# Side-chain preferences of a nanobody modelled against a SWIM-type domain protein

The target was a SWIM-type domain-containing protein from Eumalacostraca.

Target sequence: MNKCPDVAAVLEGLLQVVKVEYQSSGQLSSEVLHSLHLLHGQSLLNALDLIDSKKVTKVISSSGRWVYQVTGSSGTPYVCLPNSIFCQCPAFKYAVVKRRDSVMCKHVLAAHLSTAMGTNEEKNVSDEYIMDILAHMD

Starting nanobody, numbered sequentially along the chain: QVQLQESGGGLVQPGGSLRLSCAASGTLSESYAMGWYRQAPGKERELVASIYNPDFALYAESVEGRFTISRDNVKNTLYLQMNSLKPEDTAMYYCRDYGSGSWGQGTQVTVSS

Co-folded model of the target and the binder:
């Protein structure tokens, strides 16, 4: 039996609280922010900056396929997959996969938080557009 | 429609302190979020600290423990108390209101002996 809850399950619970609080008041409580900060450290600061700067876009096609595009400070759009910790960014490969220093990169965190807050920009695209993105992800 | 003006920058020796102020004019949105950014010569603008509601602040690792962000909603003013300043803190400092997306004009902080 695991000695502590799965990090994914803990994050999912916090995201549900984020959704409820933000939709009712347009703000997040200090308690939720503190919990997110304990889990994510500096990634929370950077993820909230991405959200507040409107850098998180949900790219969705008519068939219901979708990905996130999250634009970094350099203007580079990184693709994040739905329901996943995967991101195209170097921090996913290095900090998350290789060194295991982080649960997820700031881009994925931003995508999940922005979705819970209902603050995503949206872009409607063709199925071919989504398939092209997925084909070029390596 | 929100105009932001920073002040309080200047020249200071390493180990010194400064307090930056950002006065807001116009109608602030009911945004709970504001932040301080800085830009050193030849570098990209970076987030230094942000405040999300009156009592929750987040800090970049490089300044945590040395800088304190706060705001006074009666005076419509955001503050950054900077202690134990290092030459690496030399930069133009900008405040931002996330609700309106507005930036200030900046105030220069120079830390040198």
């Amino acid at each position: 039996m695991n000695k502590c809850p799965d990090v994914a399950a803990v994050l999912e619970g916090l995201l549900q609280v984020v959704k409820v609080e933000y939709q009712s008041s347009g703000q997040l409580s200090s308690e939720v922010l503190h919990s997110l900060h304990l889990l994510h450290g500096q990634s929370l600061l950077n993820a909230l900056d991405l959200i507040d700067s409107k850098k998180v876009t949900k790219v969705i096609s008519s068939s219901g396929r979708w990905v996130y595009q999250v634009t970094g400070s350099s203007g580079t759009p990184y693709v994040c997959l739905p329901n996943s910790i995967f991101c195209q960014c170097p921090a996913f490969k290095y900090a998350v996969v290789k060194r295991r220093d982080s649960v997820m990169c700031k881009h994925v965190l931003a995508a999940h938080l922005s979705t819970a807050m209902g603050t995503n920009e949206e872009k409607n695209v063709s199925d071919e557009y989504i398939m092209d993105i997925l084909a070029h992800m390596d | 429609q929100v105009q932001l003006q920073e002040s309080g920058g200047g020249l200071v020796q390493p180990g010194g302190s400064l307090r930056l102020s950002c006065a807001a004019s116009g109608t602030l949105s009911e945004s709970y979020a504001m932040g301080w950014y800085r830009q050193a010569p030849g570098k990209e603008r970076e987030l230094v600290a942000s405040i999300y509601n009156p009592d929750f602040a987040l800090y970049a690792e490089s300044v945590e423990g040395r800088f304190t962000i706060s705001r006074d909603n009666v005076k419509n003013t955001l503050y950054l108390q900077m202690n134990s300043l290092k030459p690496e803190d030399t930069a133009m400092y900008y405040c931002r209101d996330y609700g309106s997306g507005s930036w200030g004009q900046g105030t220069q902080v120079t830390v040198s002996s």

All structures and binding effects described here came from calculation rather than experiment.

## 1. Y32I and N53I

Together, Y32I in CDR1 and N53I in CDR2 were predicted to be severely damaging. Binder Y32 had only grazed target Q27, but N53 had hydrogen-bonded to target S30 and the backbone of target L28. The variant could not be placed reliably, possibly because an isoleucine side chain cannot form such bonds. The starting design remained the incumbent.

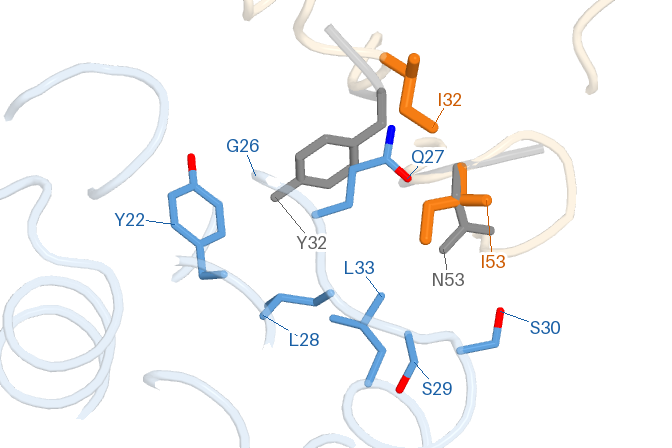
N53I and Y32I overlaid on the earlier pose near target Q27, L28 and S30, with old side chains gray, new ones orange and target residues blue. The close-ups each come from a single predicted structure, whose polar contacts are dashed; the text goes by what most predictions agree on, which may be fewer bonds.

## 2. Y32E, A33V, S50F and R96Y

Predicted affinity fell with Y32E, A33V, S50F and R96Y, and the set was discarded. In the binder, Y32 and S50 had made marginal contact, A33 nothing consistent, and R96 in CDR3 a hydrogen bond to target S53. Losing that bond or crowding target L45 with phenylalanine might have mattered, but the new binding mode was too uncertain to tell.

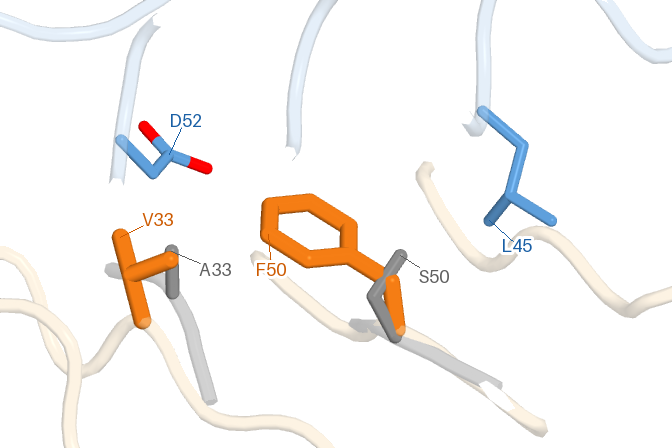
S50F and A33V overlaid on the earlier pose, with target L45 and D52.

## 3. E30G and Y32W

The CDR1 pair E30G and Y32W was favored by the calculation and became the incumbent. Both original residues had merely brushed target Q27. Binder G30 made no persistent contact, whereas W32 rested against Q27 and L28 in a target loop. The larger indole ring plausibly buried more surface, although its contribution could not be separated from that of the glycine.

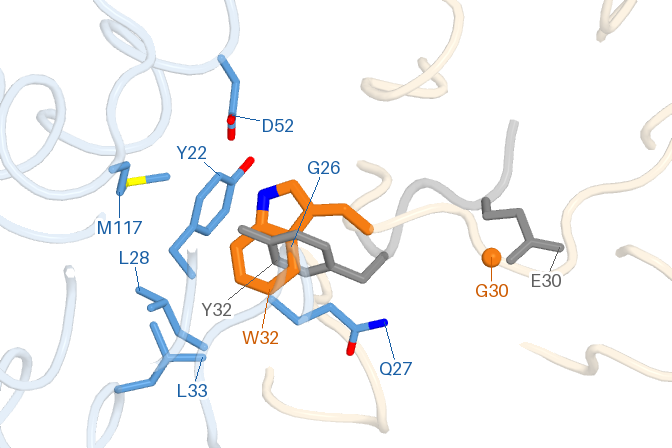
Y32W and E30G with target Y22, Q27, L28 and M117.

## 4. N53R, F56Y, Y59F and R96H

Combining N53R, F56Y, Y59F and R96H lowered predicted affinity sharply, leaving the incumbent in place. Binder N53 had lain against target Q27, and F56 against the helical target residues L33 and H34. Binder Y59 had bonded through its backbone to target Q42, and R96 to target S53. No dependable complex emerged. Y59F could in principle have preserved a backbone bond, so the other mutations seemed likelier causes.

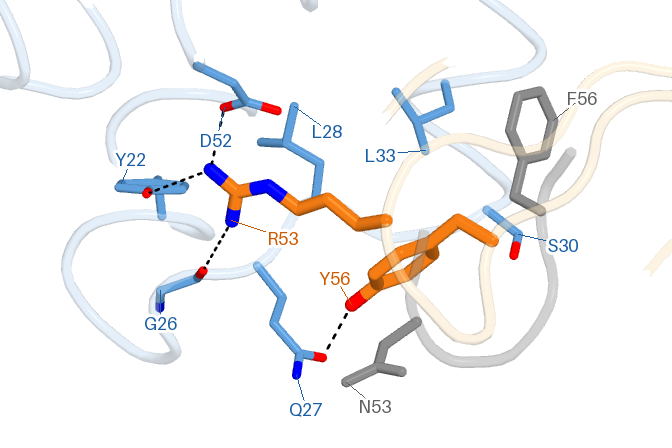
F56Y and N53R with target Q27, L28, S30 and L33.

## 5. Y52L, F56L and L58N

The CDR2 mutations Y52L, F56L and L58N were strongly disfavored by the calculation and were dropped. Binder Y52 had covered target L48 and hydrogen-bonded to target D52, while F56 and L58 had spanned target L33, H34, H37, L44 and L45. The variant's position was unresolved. Removing the aromatic rings and introducing a polar amide probably left this largely hydrophobic surface poorly covered.

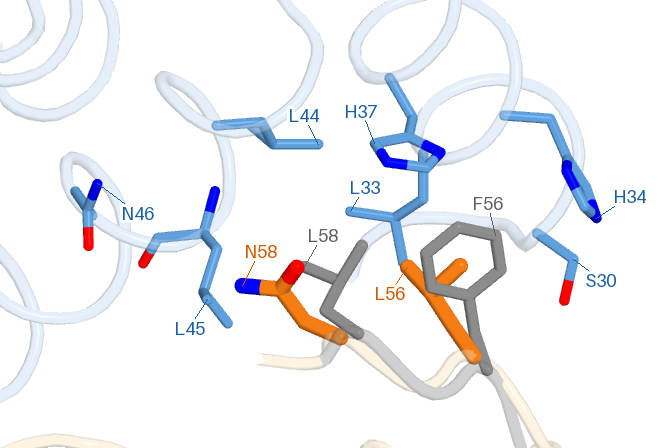
L58N and F56L overlaid on the earlier pose, with target L33, H34, H37, L44 and L45.

## 6. F56R and Y98V

A variant carrying F56R and Y98V was predicted to be very harmful and was not retained. Binder F56 lost its modelled seat on target L33 and H34, and position 98 its seat on target D52, as no credible arrangement was found. Charged arginine was presumably a poor substitute for a phenyl ring beside leucine, though the valine may also have contributed.

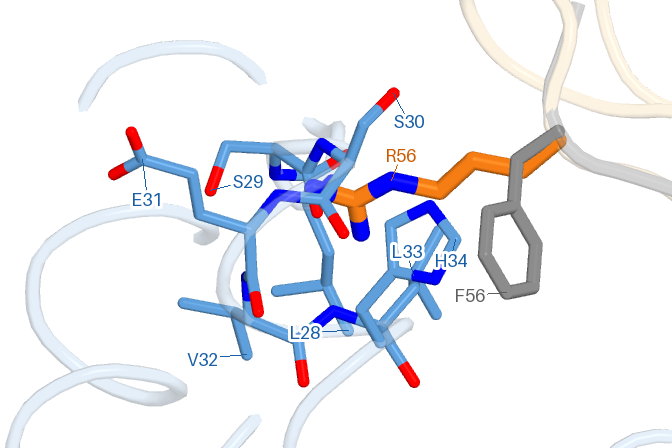
F56R overlaid on the earlier pose, with target S30, L33 and H34.

## 7. A33G, P54E and Y98S

With A33G, P54E and Y98S, predicted affinity rose, and this variant became the incumbent. Binder position 33 remained without stable contact, position 54 gave up a slight touch on target S30, and S98 still lay against target D52.

The gains appeared elsewhere. Binder W32 reached target M117, Y52 met target L33, and N53 regained its bond to the backbone of target L28, although R96 lost its bond to target S53. Smaller side chains and the removal of proline may have let the loops settle more closely.

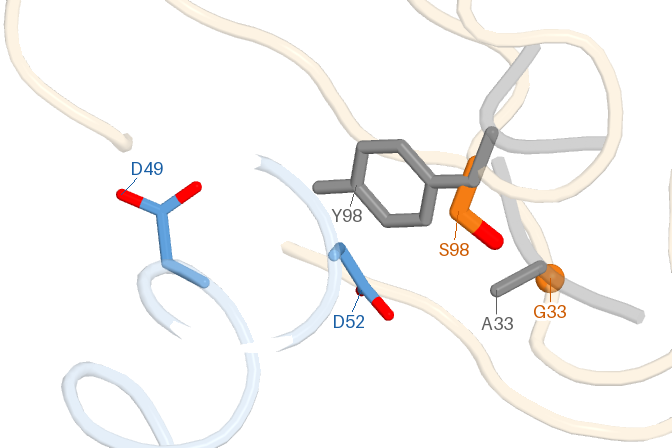
Y98S and A33G with target D49 and D52.

## 8. L28I, N53P, A57T and S98R

The calculation heavily disfavored L28I, N53P, A57T and S98R, so the incumbent stood. Binder positions 28 and 57 made no lasting contact before or after. Binder R98 formed a salt bridge with target D52, and E54 gained a hydrogen bond to target S30. However, P53 only leaned on target Q27, forfeiting the asparagine's bonds to target L28 and S30, and binder W32 left target Y22. These losses apparently outweighed an attractive charge pair.

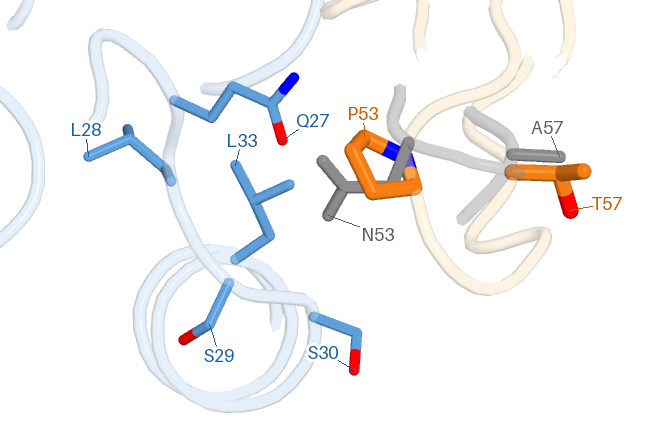
N53P and A57T with target Q27, L28 and S30.

## 9. L28I, M34L, N53S and G99S

The set L28I, M34L, N53S and G99S was predicted to be advantageous and was carried forward. Of these binder positions, only 53 engaged the target consistently. Serine kept the bond to the backbone of target L28 and exchanged target S30 for Q27 as a partner. The backbone of binder G30 also bonded to Q27, while Y52 lost contact with target L33. A short hydroxyl side chain may have let the target loop approach CDR1, although indirect effects of the other mutations remained possible.

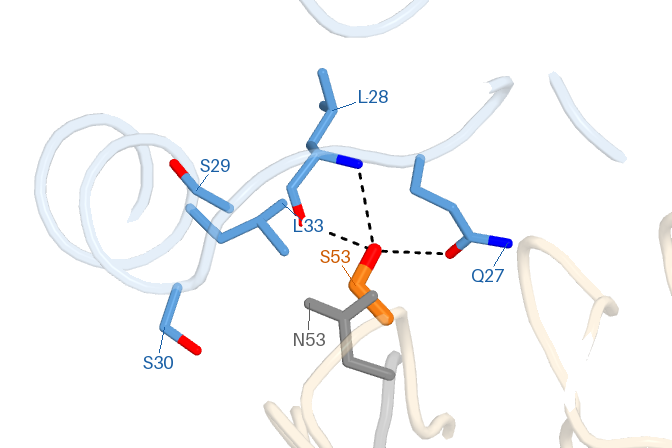
N53S with target Q27, L28 and S30.

## 10. S53I and L58F

Predicted affinity dropped steeply with S53I and L58F, and neither was kept. Isoleucine removed the hydroxyl suited to bonding with target Q27 and the L28 backbone. Phenylalanine added bulk where binder L58 had fitted among target H37, L44 and L45. Either change could explain why no trustworthy complex was obtained.

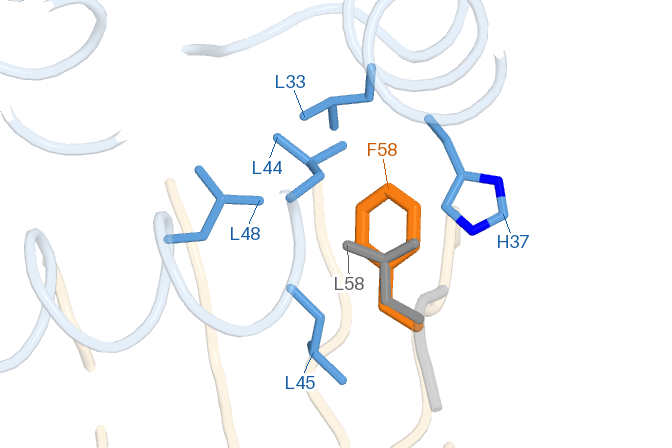
L58F with target H37, L44 and L45.

## 11. S50T, F56M and Y59R

Introducing S50T, F56M and Y59R was predicted to be highly damaging, and the incumbent was retained. Binder M56 kept the phenylalanine's contacts with target L33, H34 and H37 and added L45. Binder T50 lost the faint contact with L45, and R59 the backbone bond to target Q42.

The binder also shifted. Its W32 gained a hydrogen bond to target Y22 and its Y52 reached L45, but the bonds from binder G30, W32 and Y37 to target Q27, D52 and D49, respectively, disappeared. The new contacts seemingly did not compensate for this disrupted polar network.

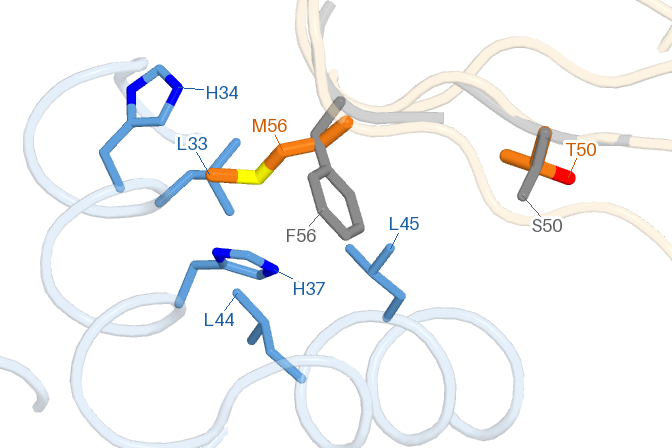
F56M and S50T with target L33, H34, H37 and L45, the old binder overlaid on the new pose.

## 12. W32R, S50G, E54H and S98G

W32R, S50G, E54H and S98G together caused a large fall in predicted affinity and were rejected. Binder W32 had nestled among target Y22, L28, L48 and M117 while hydrogen-bonding to target D52. Arginine instead contacted target D52, T119 and the I51 backbone, bringing its positive charge close to target K54. Lost hydrophobic burial and charge repulsion were therefore plausible costs.

Binder G50 still only skimmed target L45, and G98 loosened its contact with target D52. New bonds from binder H54 to target Q27 and from the G33 backbone to target D52 appeared insufficient, with binder G30 losing target Q27 and F56 losing target H37.

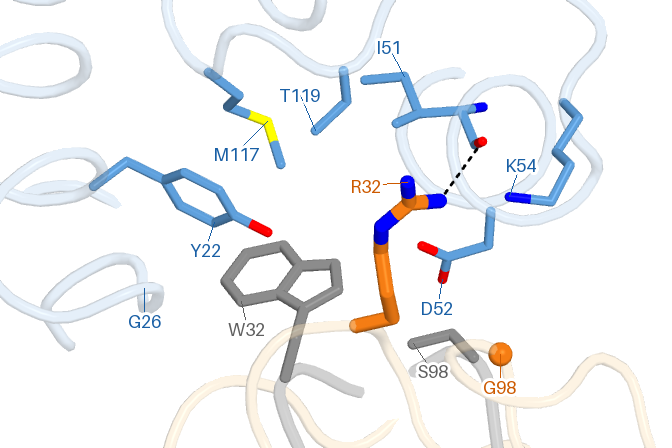
W32R and S98G with target Y22, I51, D52, K54 and M117.

## 13. Y52I and L58G

Pairing Y52I with L58G was predicted to be very harmful, so the incumbent was unchanged. Binder Y52 had covered target L48, and L58 the adjoining H37, L44 and L45. The model could not settle on a binding mode, conceivably because both replacements withdrew nonpolar surface from the same patch.

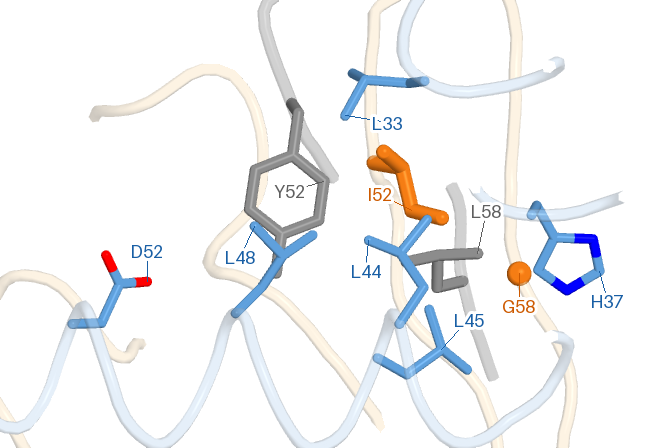
Y52I and L58G with target H37, L44, L45 and L48.

## 14. F56H, R96K and S98Y

F56H, R96K and S98Y were markedly disfavored by the calculation and were set aside. Histidine made the ring facing target L33, H34 and H37 smaller and more polar. Lysine replaced the arginine that now bonded to the backbone of target D52, and tyrosine restored bulk beside that aspartate. Without a reliable structure, and with tyrosine accommodated at binder position 98 in earlier designs, the cause remained open.

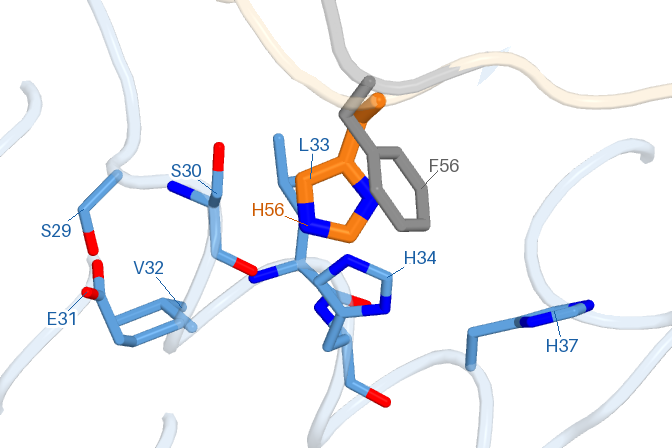
F56H overlaid on the earlier pose, with target L33, H34 and H37.

## 15. Y52D, L58F and S98T

Predicted affinity fell substantially with Y52D, L58F and S98T, none of which was adopted. The mutations replaced the ring lying on target L48 with a carboxylate, enlarged the leucine against target H37, L44 and L45, and branched the serine beside target D52. The resulting placement was uncertain, but an acid probably suited neither target L48 nor the nearby negative charge of target D52.

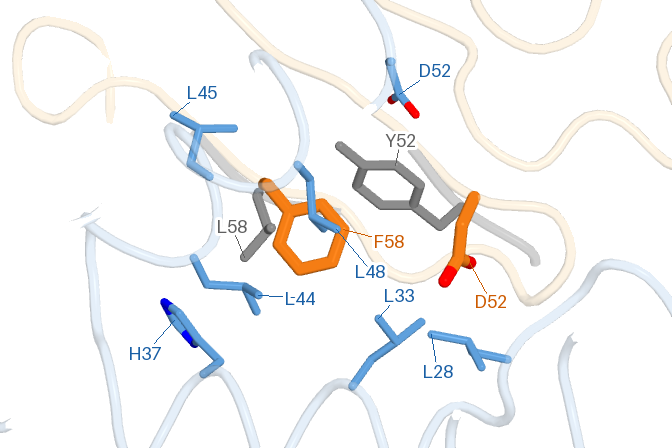
L58F and Y52D overlaid on the earlier pose, with target L44, L45, L48 and D52.

## 16. L58V, Y59V and S98V

The mutations L58V, Y59V and S98V were predicted to be severely damaging and did not displace the incumbent. The original binder residues had engaged the target's H37, L44 and L45 patch, Q42 and D52, respectively. No convincing complex was found. Valine at position 58 remained hydrophobic, but may have been too short, and its branching near the backbone might have been awkward at any of these sites.

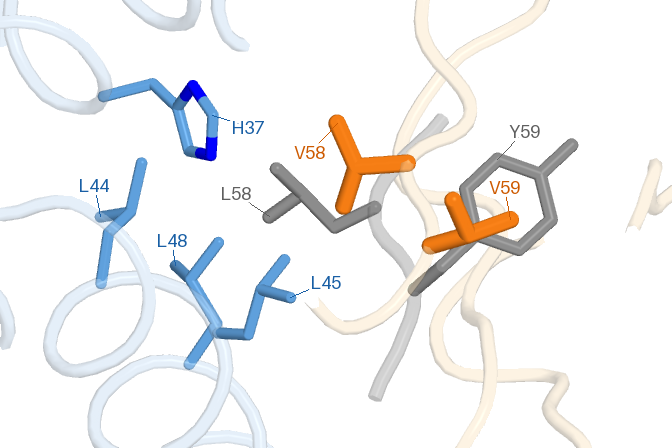
L58V and Y59V with target H37, L44, L45 and L48.

## 17. G30L, S31I, S53R and F56I

The calculation strongly disfavored G30L, S31I, S53R and F56I, and the incumbent was kept. Binder G30 and S31 had bonded to target Q27 through their backbones, S53 to target Q27 and L28, and F56 had lain across target L33, H34 and H37. The variant could not be positioned with confidence. Larger side chains may have crowded the target loop, while isoleucine lacked the flat face of phenylalanine.

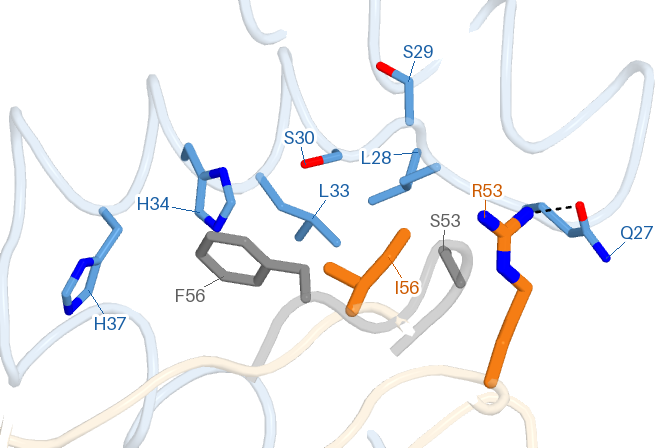
F56I and S53R with target Q27, L28, L33, H34 and H37.

## What the predictions favored

Variant 9 was the best design overall, with a confidently modelled interface and much higher predicted affinity than the start. It carried L28I, E30G, Y32W, A33G, M34L, N53S, P54E, Y98S and G99S.

Final sequence: QVQLQESGGGLVQPGGSLRLSCAASGTISGSWGLGWYRQAPGKERELVASIYSEDFALYAESVEGRFTISRDNVKNTLYLQMNSLKPEDTAMYYCRDSSSGSWGQGTQVTVSS

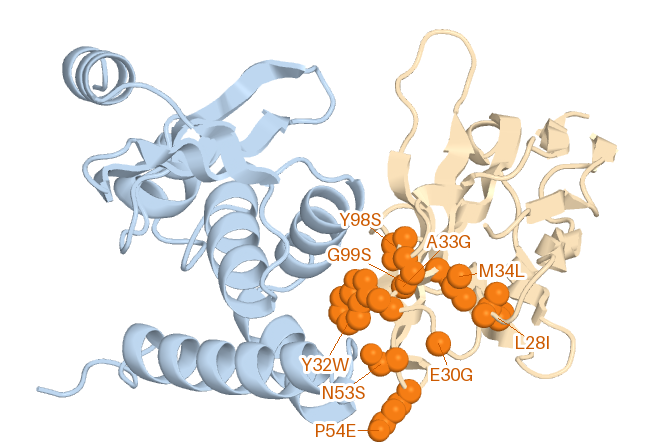
The final complex, with the target pale blue, the binder pale orange and side chains differing from the start as orange spheres.

Because mutations always came in groups, the preferences at individual positions were inferences. The predictions favored a hydrophobic core of binder W32, Y52, F56 and L58. Tryptophan bridged target Y22, L28, L48 and M117 while bonding to target D52. The aromatic residues at 52 and 56 and the leucine at 58 covered the target's helical surface from L33 to L48, and every variant replacing any of these three fared much worse.

Around this core, the calculations favored small residues and hydrogen bonds. Binder G30, S31 and S53 held the target's Q27–L28 loop, and the Y59 backbone bonded to target Q42. Binder R96 and S98 engaged target D52, while framework Y37 and L47 met target D49 and L45.

The predictions argued against charged residues in the core, bulky or nonpolar residues at binder position 53, and resizing binder L58. They also gave no support to gaining a salt bridge or an extra contact at the expense of the existing hydrogen bonds and hydrophobic fit.